Engineer: The target is a bacterial hemerythrin-like domain-containing protein, possibly a single domain of it: MLGGMAGPFDILHHQHRELEELLERLASESDTEEMTHGQEALARLLRLHSRLEERCVQPLLTRVEGRARAREEAEDHLTLRELMEELQELTPRGVEWQARLFTLEDQVVAHVQATEHGVLPRLSASLDADELEELGHDLALTYEELLDRSQHPPAPGRGALLEPLHWDA

The starting design is a 67-residue minibinder: MLTLRERREQFLSEKGPELLRRRQAKLRRLDASGSGGASPRTRRRVARMIRFLERALRRYRRRRRRR

What is the site like?

Analyst: It is a helical surface of the target, where nonpolar residues such as A27, V95, A99 and F102 lie among charged ones, including E82, E86, E96, R100, E105 and D106. All structures here are computed, and binding changes reflect how a prediction model rates each variant's interface, not measurements.

Engineer: Each step is compared with the parent, the best design so far. What does R23Y do in binder helix 1?

Analyst: R23 has no assignable contacts, since the starting design cannot be placed reliably. With tyrosine, the modelled interaction gets much stronger, and this becomes the parent. Y23 hydrogen-bonds to target E96 and R100, probably anchoring the helix where arginine would be repelled by R100.

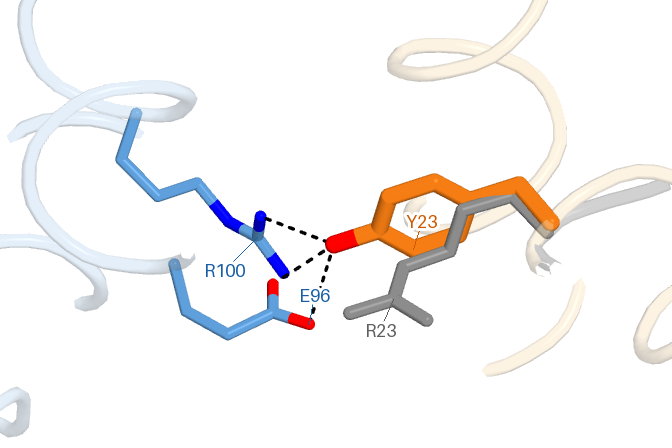
R23Y beside target E96 and R100, with the old side chain gray, the new one orange and target residues blue. In every panel, a dashed line is a polar contact in that particular model; the text follows the consensus of the predictions, so the two can differ.

Engineer: In binder helix 2, M49 rests against target A99, R100 and T103. What about M49W?

Analyst: It scores far below the parent, and the binder's placement becomes uncertain. The rigid indole may not fit the available space as flexible methionine does.

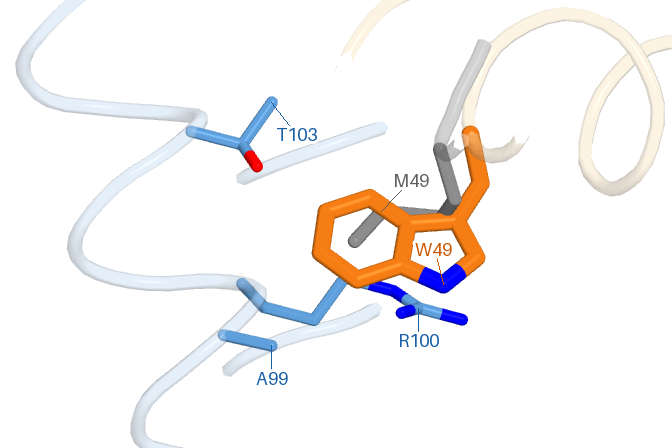
M49W with target A99, R100 and T103.

Engineer: R7L changes a helix 1 arginine lying against target A27 and S28. How does it fare?

Analyst: It is expected to reduce affinity. Leucine keeps both contacts and adds target F102, but binder R48 leaves target T79. An extra nonpolar contact apparently cannot replace arginine's reach or polar tip.

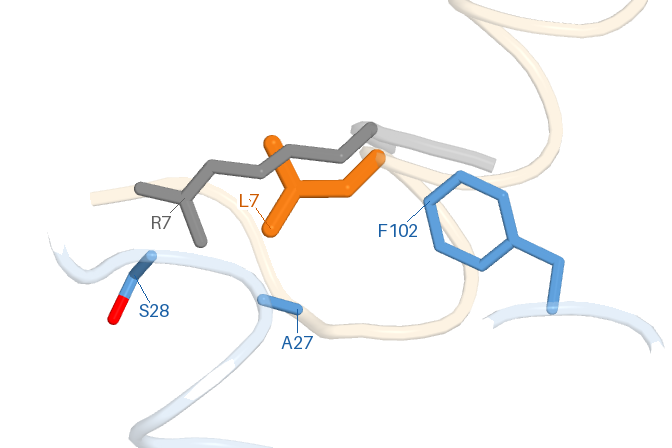
R7L with target A27, S28 and F102.

Engineer: Binder R45, in helix 2, leans on target E86 and forms a salt bridge with it. And R45H?

Analyst: The modelled interaction gets weaker. Histidine touches and hydrogen-bonds to target E86 and R100, and binder R41 meets target E82. However, the E86 bridge goes, as does one from binder R59 to target D106, suggesting that positive charge matters here.

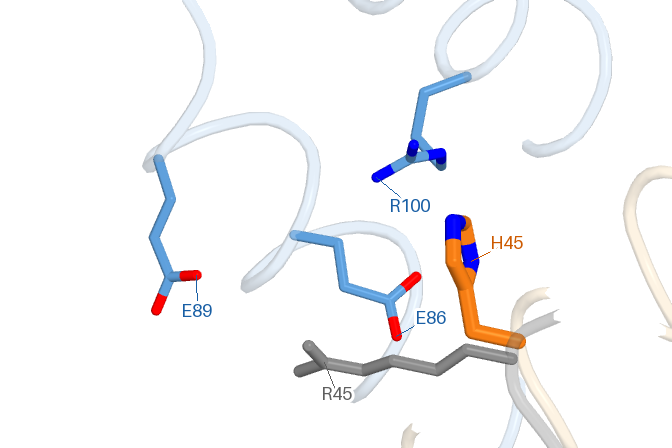
R45H near target E86, E89 and R100.

Engineer: R48E and F52I come together in helix 2. R48 contacts target T79, L83 and T103 and pairs with E82 and E86, while F52 covers target F102, T103 and D106. What happens?

Analyst: The pair scores far below the parent, with no dependable binding orientation. Glutamate probably repels the target's acids, and isoleucine offers less surface, but their effects cannot be separated.

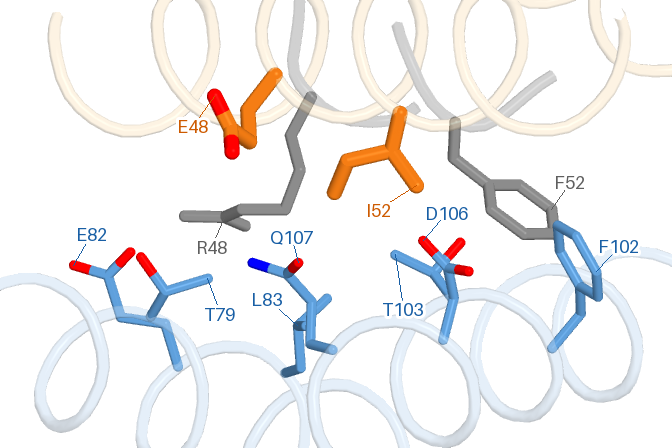
R48E and F52I with target residues including T79, E82, L83, F102, T103 and D106.

Engineer: What if M49W is combined with F52Q, changing two binder residues that meet at target T103?

Analyst: This is expected to reduce affinity, though less severely than M49W alone. W49 contacts target E86 and R100, hydrogen-bonding to E86, while Q52 retains only T103. Binder R7 and R48 also lose packing. Removing the phenyl ring may make room for tryptophan.

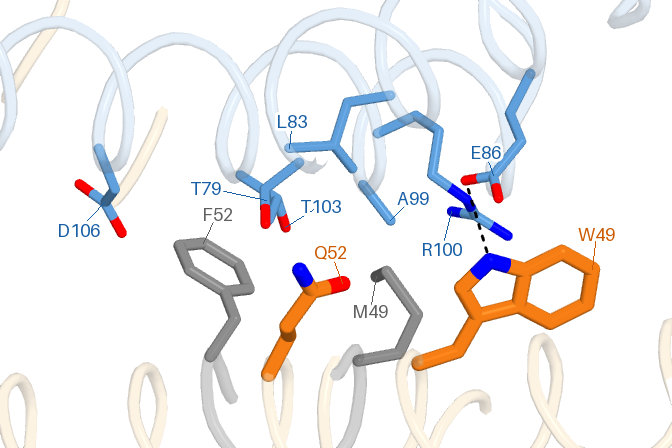
M49W and F52Q with target residues including E86, A99, R100, T103 and D106.

Engineer: Back at binder R7, beside target A27 and S28, what does R7W do?

Analyst: The modelled interaction gets much weaker, and no reliable arrangement emerges. A broad ring may be too bulky there.

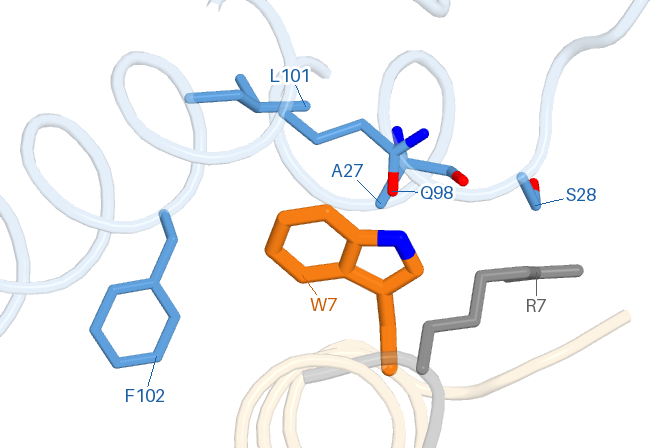
R7W among target A27, S28, Q98, L101 and F102.

Engineer: Binder R59, in helix 2, forms a salt bridge with target D106. How does R59K compare?

Analyst: It scores about level with the parent, which stays. Lysine makes no lasting target contact, so that bridge appears dispensable.

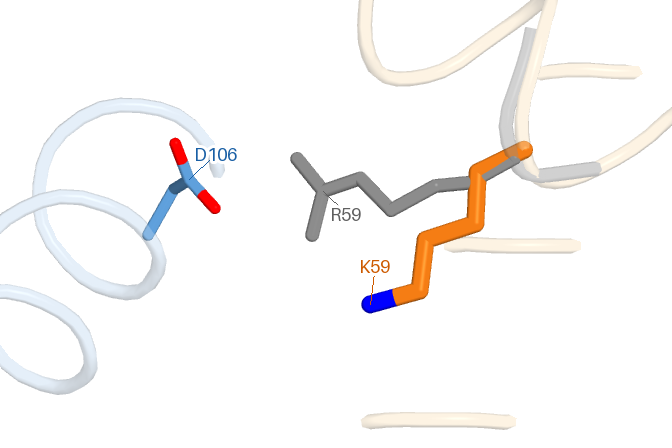
R59K with target D106.

Engineer: And R7I, again at the contact with target A27 and S28?

Analyst: That scores below the parent. Isoleucine holds only S28, and binder R45 ends up near the like-charged target R100. With leucine and tryptophan also losing, this position seems to prefer a long, polar-tipped side chain.

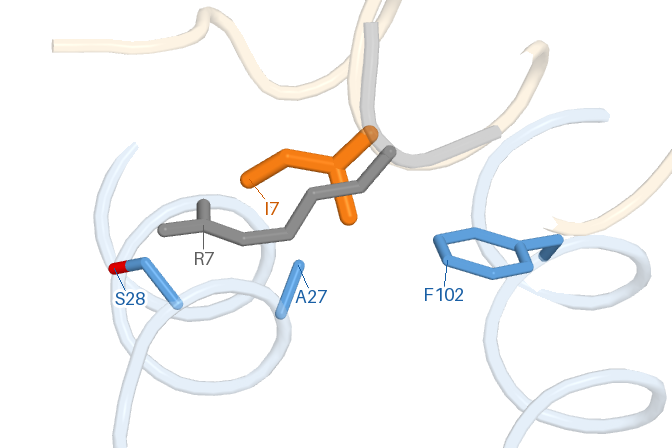
R7I beside target A27, S28 and F102.

Engineer: In helix 1, binder R8 lies against target F102 and pairs with E105. What comes of R8K?

Analyst: It is expected to enhance affinity greatly and is carried forward. Lysine keeps both interactions and adds a salt bridge to target D106, while binder L4 gains target L23. The compact charged tip may fit between the acids and let the helix settle.

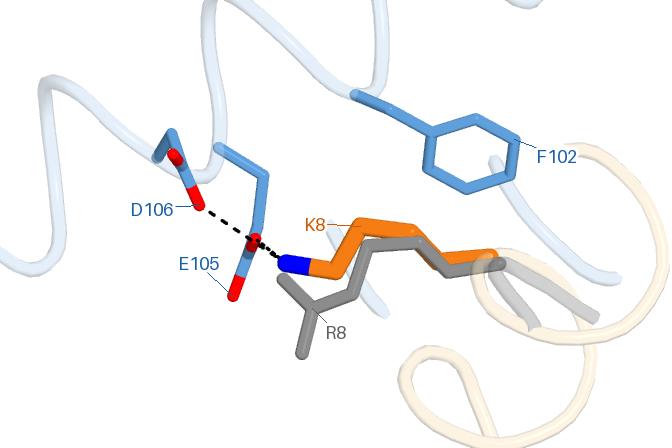
R8K with target F102, E105 and D106.

Engineer: This step combines L19N in helix 1 with R44H in helix 2. L19 touches target V95, and R44 pairs with target E82. The result?

Analyst: The modelled interaction gets weaker. N19 hydrogen-bonds to target E96, but H44 only grazes E82. Binder L4 and F52 lose target F102, and F52 also loses D106. Lost packing, lost charge pairing or both could be responsible.

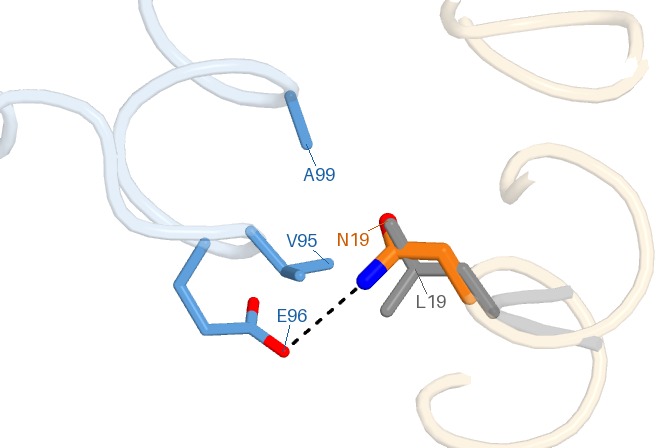
L19N near target V95, E96 and A99.

Engineer: What about R45K with L53F in helix 2? R45 now bridges to target E86 and E89, and L53 has no consistent partner.

Analyst: Together they score above the parent, and both are kept. K45 retains the E86 bridge and lies along target E82, while F53 reaches target A99. Binder K15 loosens from target V95, and binder R48 loses its E86 bridge. Added packing may explain the gain, though neither mutation is isolated.

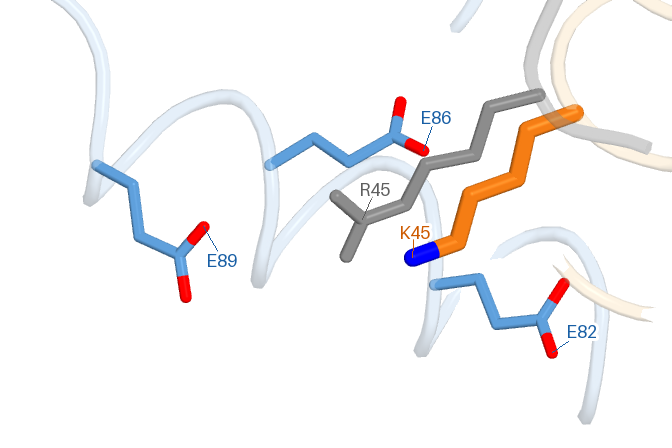
R45K with target E82, E86 and E89.

Engineer: In helix 1, L4 nestles among target L23, E24, A27, F102 and E105, with a backbone hydrogen bond to E24, and K15 just brushes target V95. What do L4M and K15H do?

Analyst: Predicted affinity is about unchanged, so neither is kept. M4 loses target E24, and binder R7 loses a hydrogen bond to target A27's backbone. New packing, including H15 against V95, may compensate.

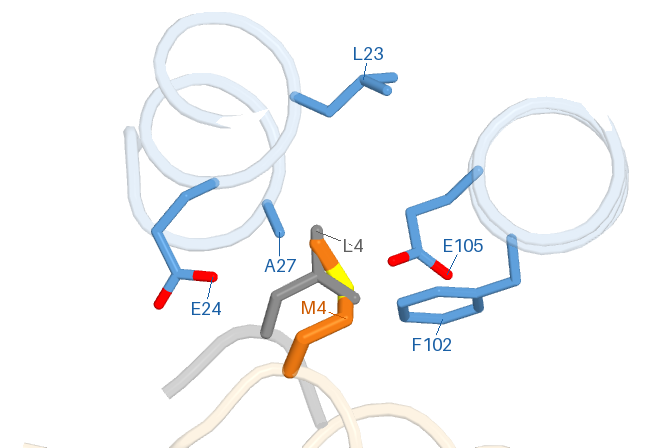
L4M among target L23, E24, A27, F102 and E105.

Engineer: And K15H alone, at that glancing contact with target V95?

Analyst: It also scores level with the parent. Histidine settles against V95, while binder R48 leaves target T103. This suggests that both mutations in the previous step are roughly neutral.

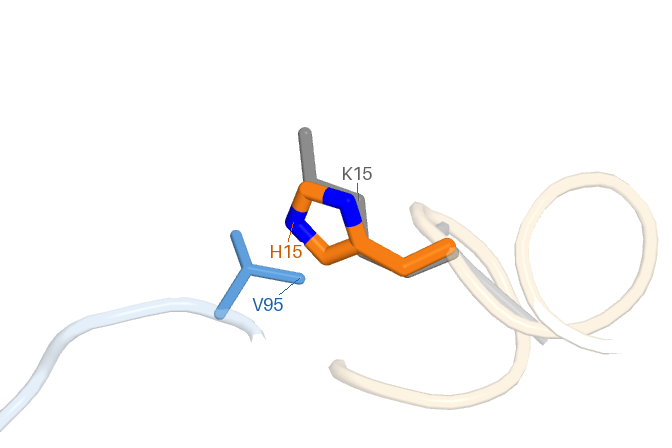
K15H with target V95.

Engineer: Binder R48 spans target T79, L83 and T103 and pairs with E82. What follows from R48T?

Analyst: The modelled interaction holds steady, and the parent stays. Threonine only skims T79, L83 and T103, and binder R55 replaces K8 in pairing with target D106. Arginine's many contacts apparently add little overall.

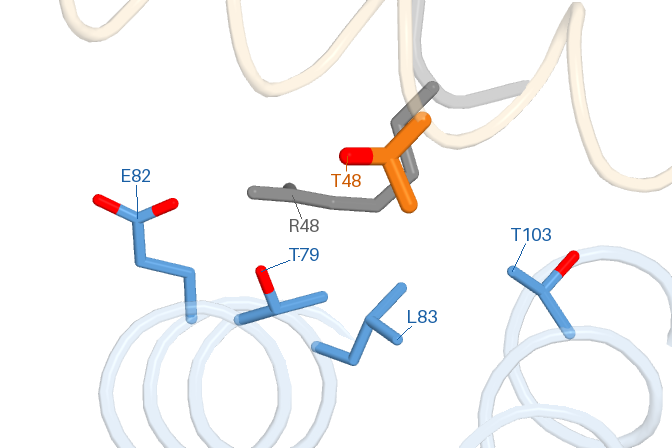
R48T beside target T79, E82, L83 and T103.

Engineer: Binder A47, in helix 2, has no regular target contact. Does A47L matter?

Analyst: No real change in affinity is expected. Leucine finds no partner either, probably because it sits outside the interface.

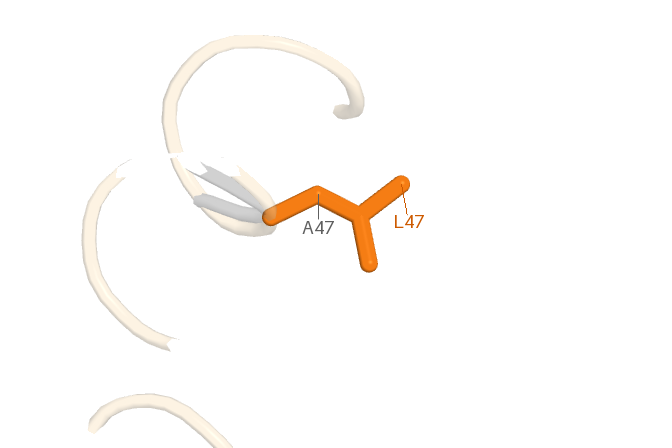
A47L, with no target residue close enough to draw.

Engineer: What about L4K, where the binder's leucine sits among target L23, E24, A27, F102 and E105?

Analyst: It scores below the parent. Lysine keeps only E24, forming a salt bridge, and binder R7 loses target A27 and S28. Despite some packing gained elsewhere, charge seems a poor substitute for leucine's nonpolar fit.

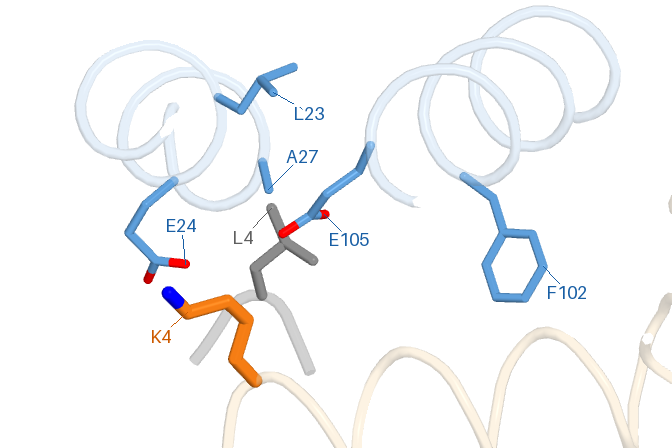
L4K with target L23, E24, A27, F102 and E105.

Engineer: L19K and R44N alter the binder's contact with target V95 and its bridge to target E82. How do they fare?

Analyst: The modelled interaction gets much weaker. K19 keeps V95 and pairs with target E96, but N44 loses contact. Binder K45 and R48 shed some packing, although R48 regains target E86. Both steps changing positions 19 and 44 lose R44's bridge, a plausible cause, but the contacts don't explain so large a drop.

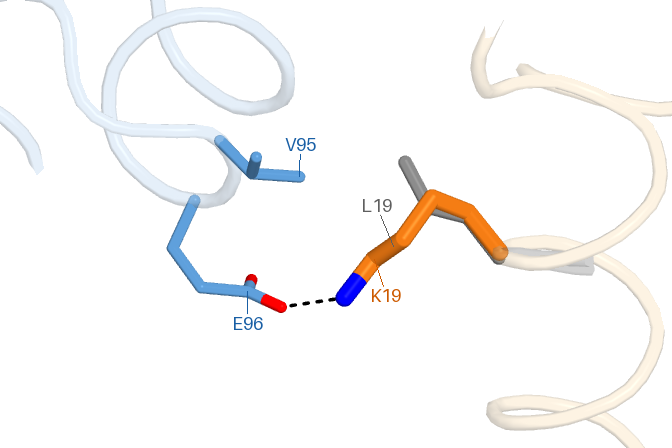
L19K near target V95 and E96.

Engineer: And R59N, at the binder's salt bridge to target D106?

Analyst: It scores about the same as the parent. Asparagine stays off the target, while binder R55 pairs with D106, perhaps standing in.

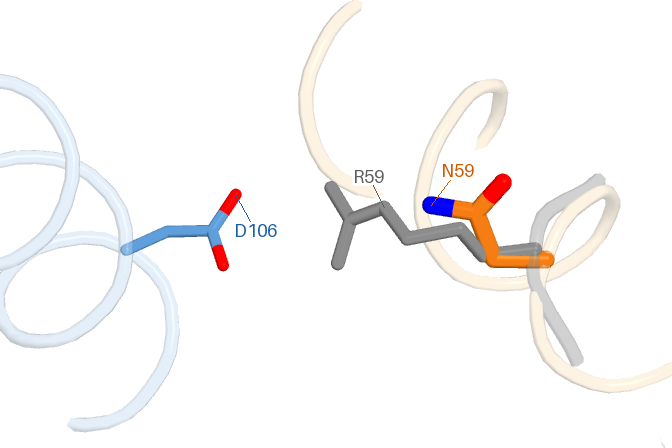
R59N with target D106.

Engineer: Which design comes out best overall?

Analyst: The one carrying R8K, R23Y, R45K and L53F, which scores far above the start and has a confidently predicted interface: MLTLRERKEQFLSEKGPELLRRYQAKLRRLDASGSGGASPRTRRKVARMIRFFERALRRYRRRRRRR

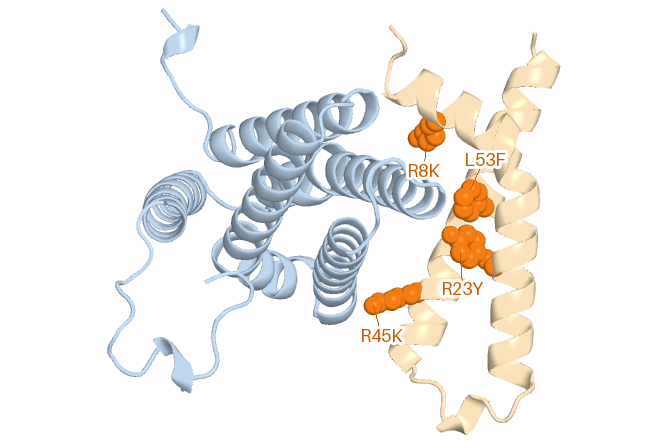
The whole final complex, with the target pale blue, the binder pale orange and side chains that differ from the start as orange spheres.

Engineer: So what does this target want from a binder?

Analyst: The predictions favor two helices that cover its nonpolar patch and meet the surrounding acids with positive charge. The clearest preferences are tyrosine at binder position 23, hydrogen-bonding to target E96 and R100, and lysine at 8, pairing with target E105 and D106. Position 4 suits leucine or methionine, 7 arginine, and 49 methionine.

Support for binder L19, R44, K45, F52 and F53 comes from paired mutations, so it is less certain. It points to nonpolar groups over target V95, A99 and F102, and cations beside target E82 and E86. Binder F11 also covers that nonpolar patch but is untested, while positions 15, 47, 48 and 59 tolerate the single mutations tried.

The predictions disfavor tryptophan at binder position 49, hydrophobic replacements at 7, lysine at 4 and histidine at 45. An acid at 48, facing the target's own acids, is probably also best avoided.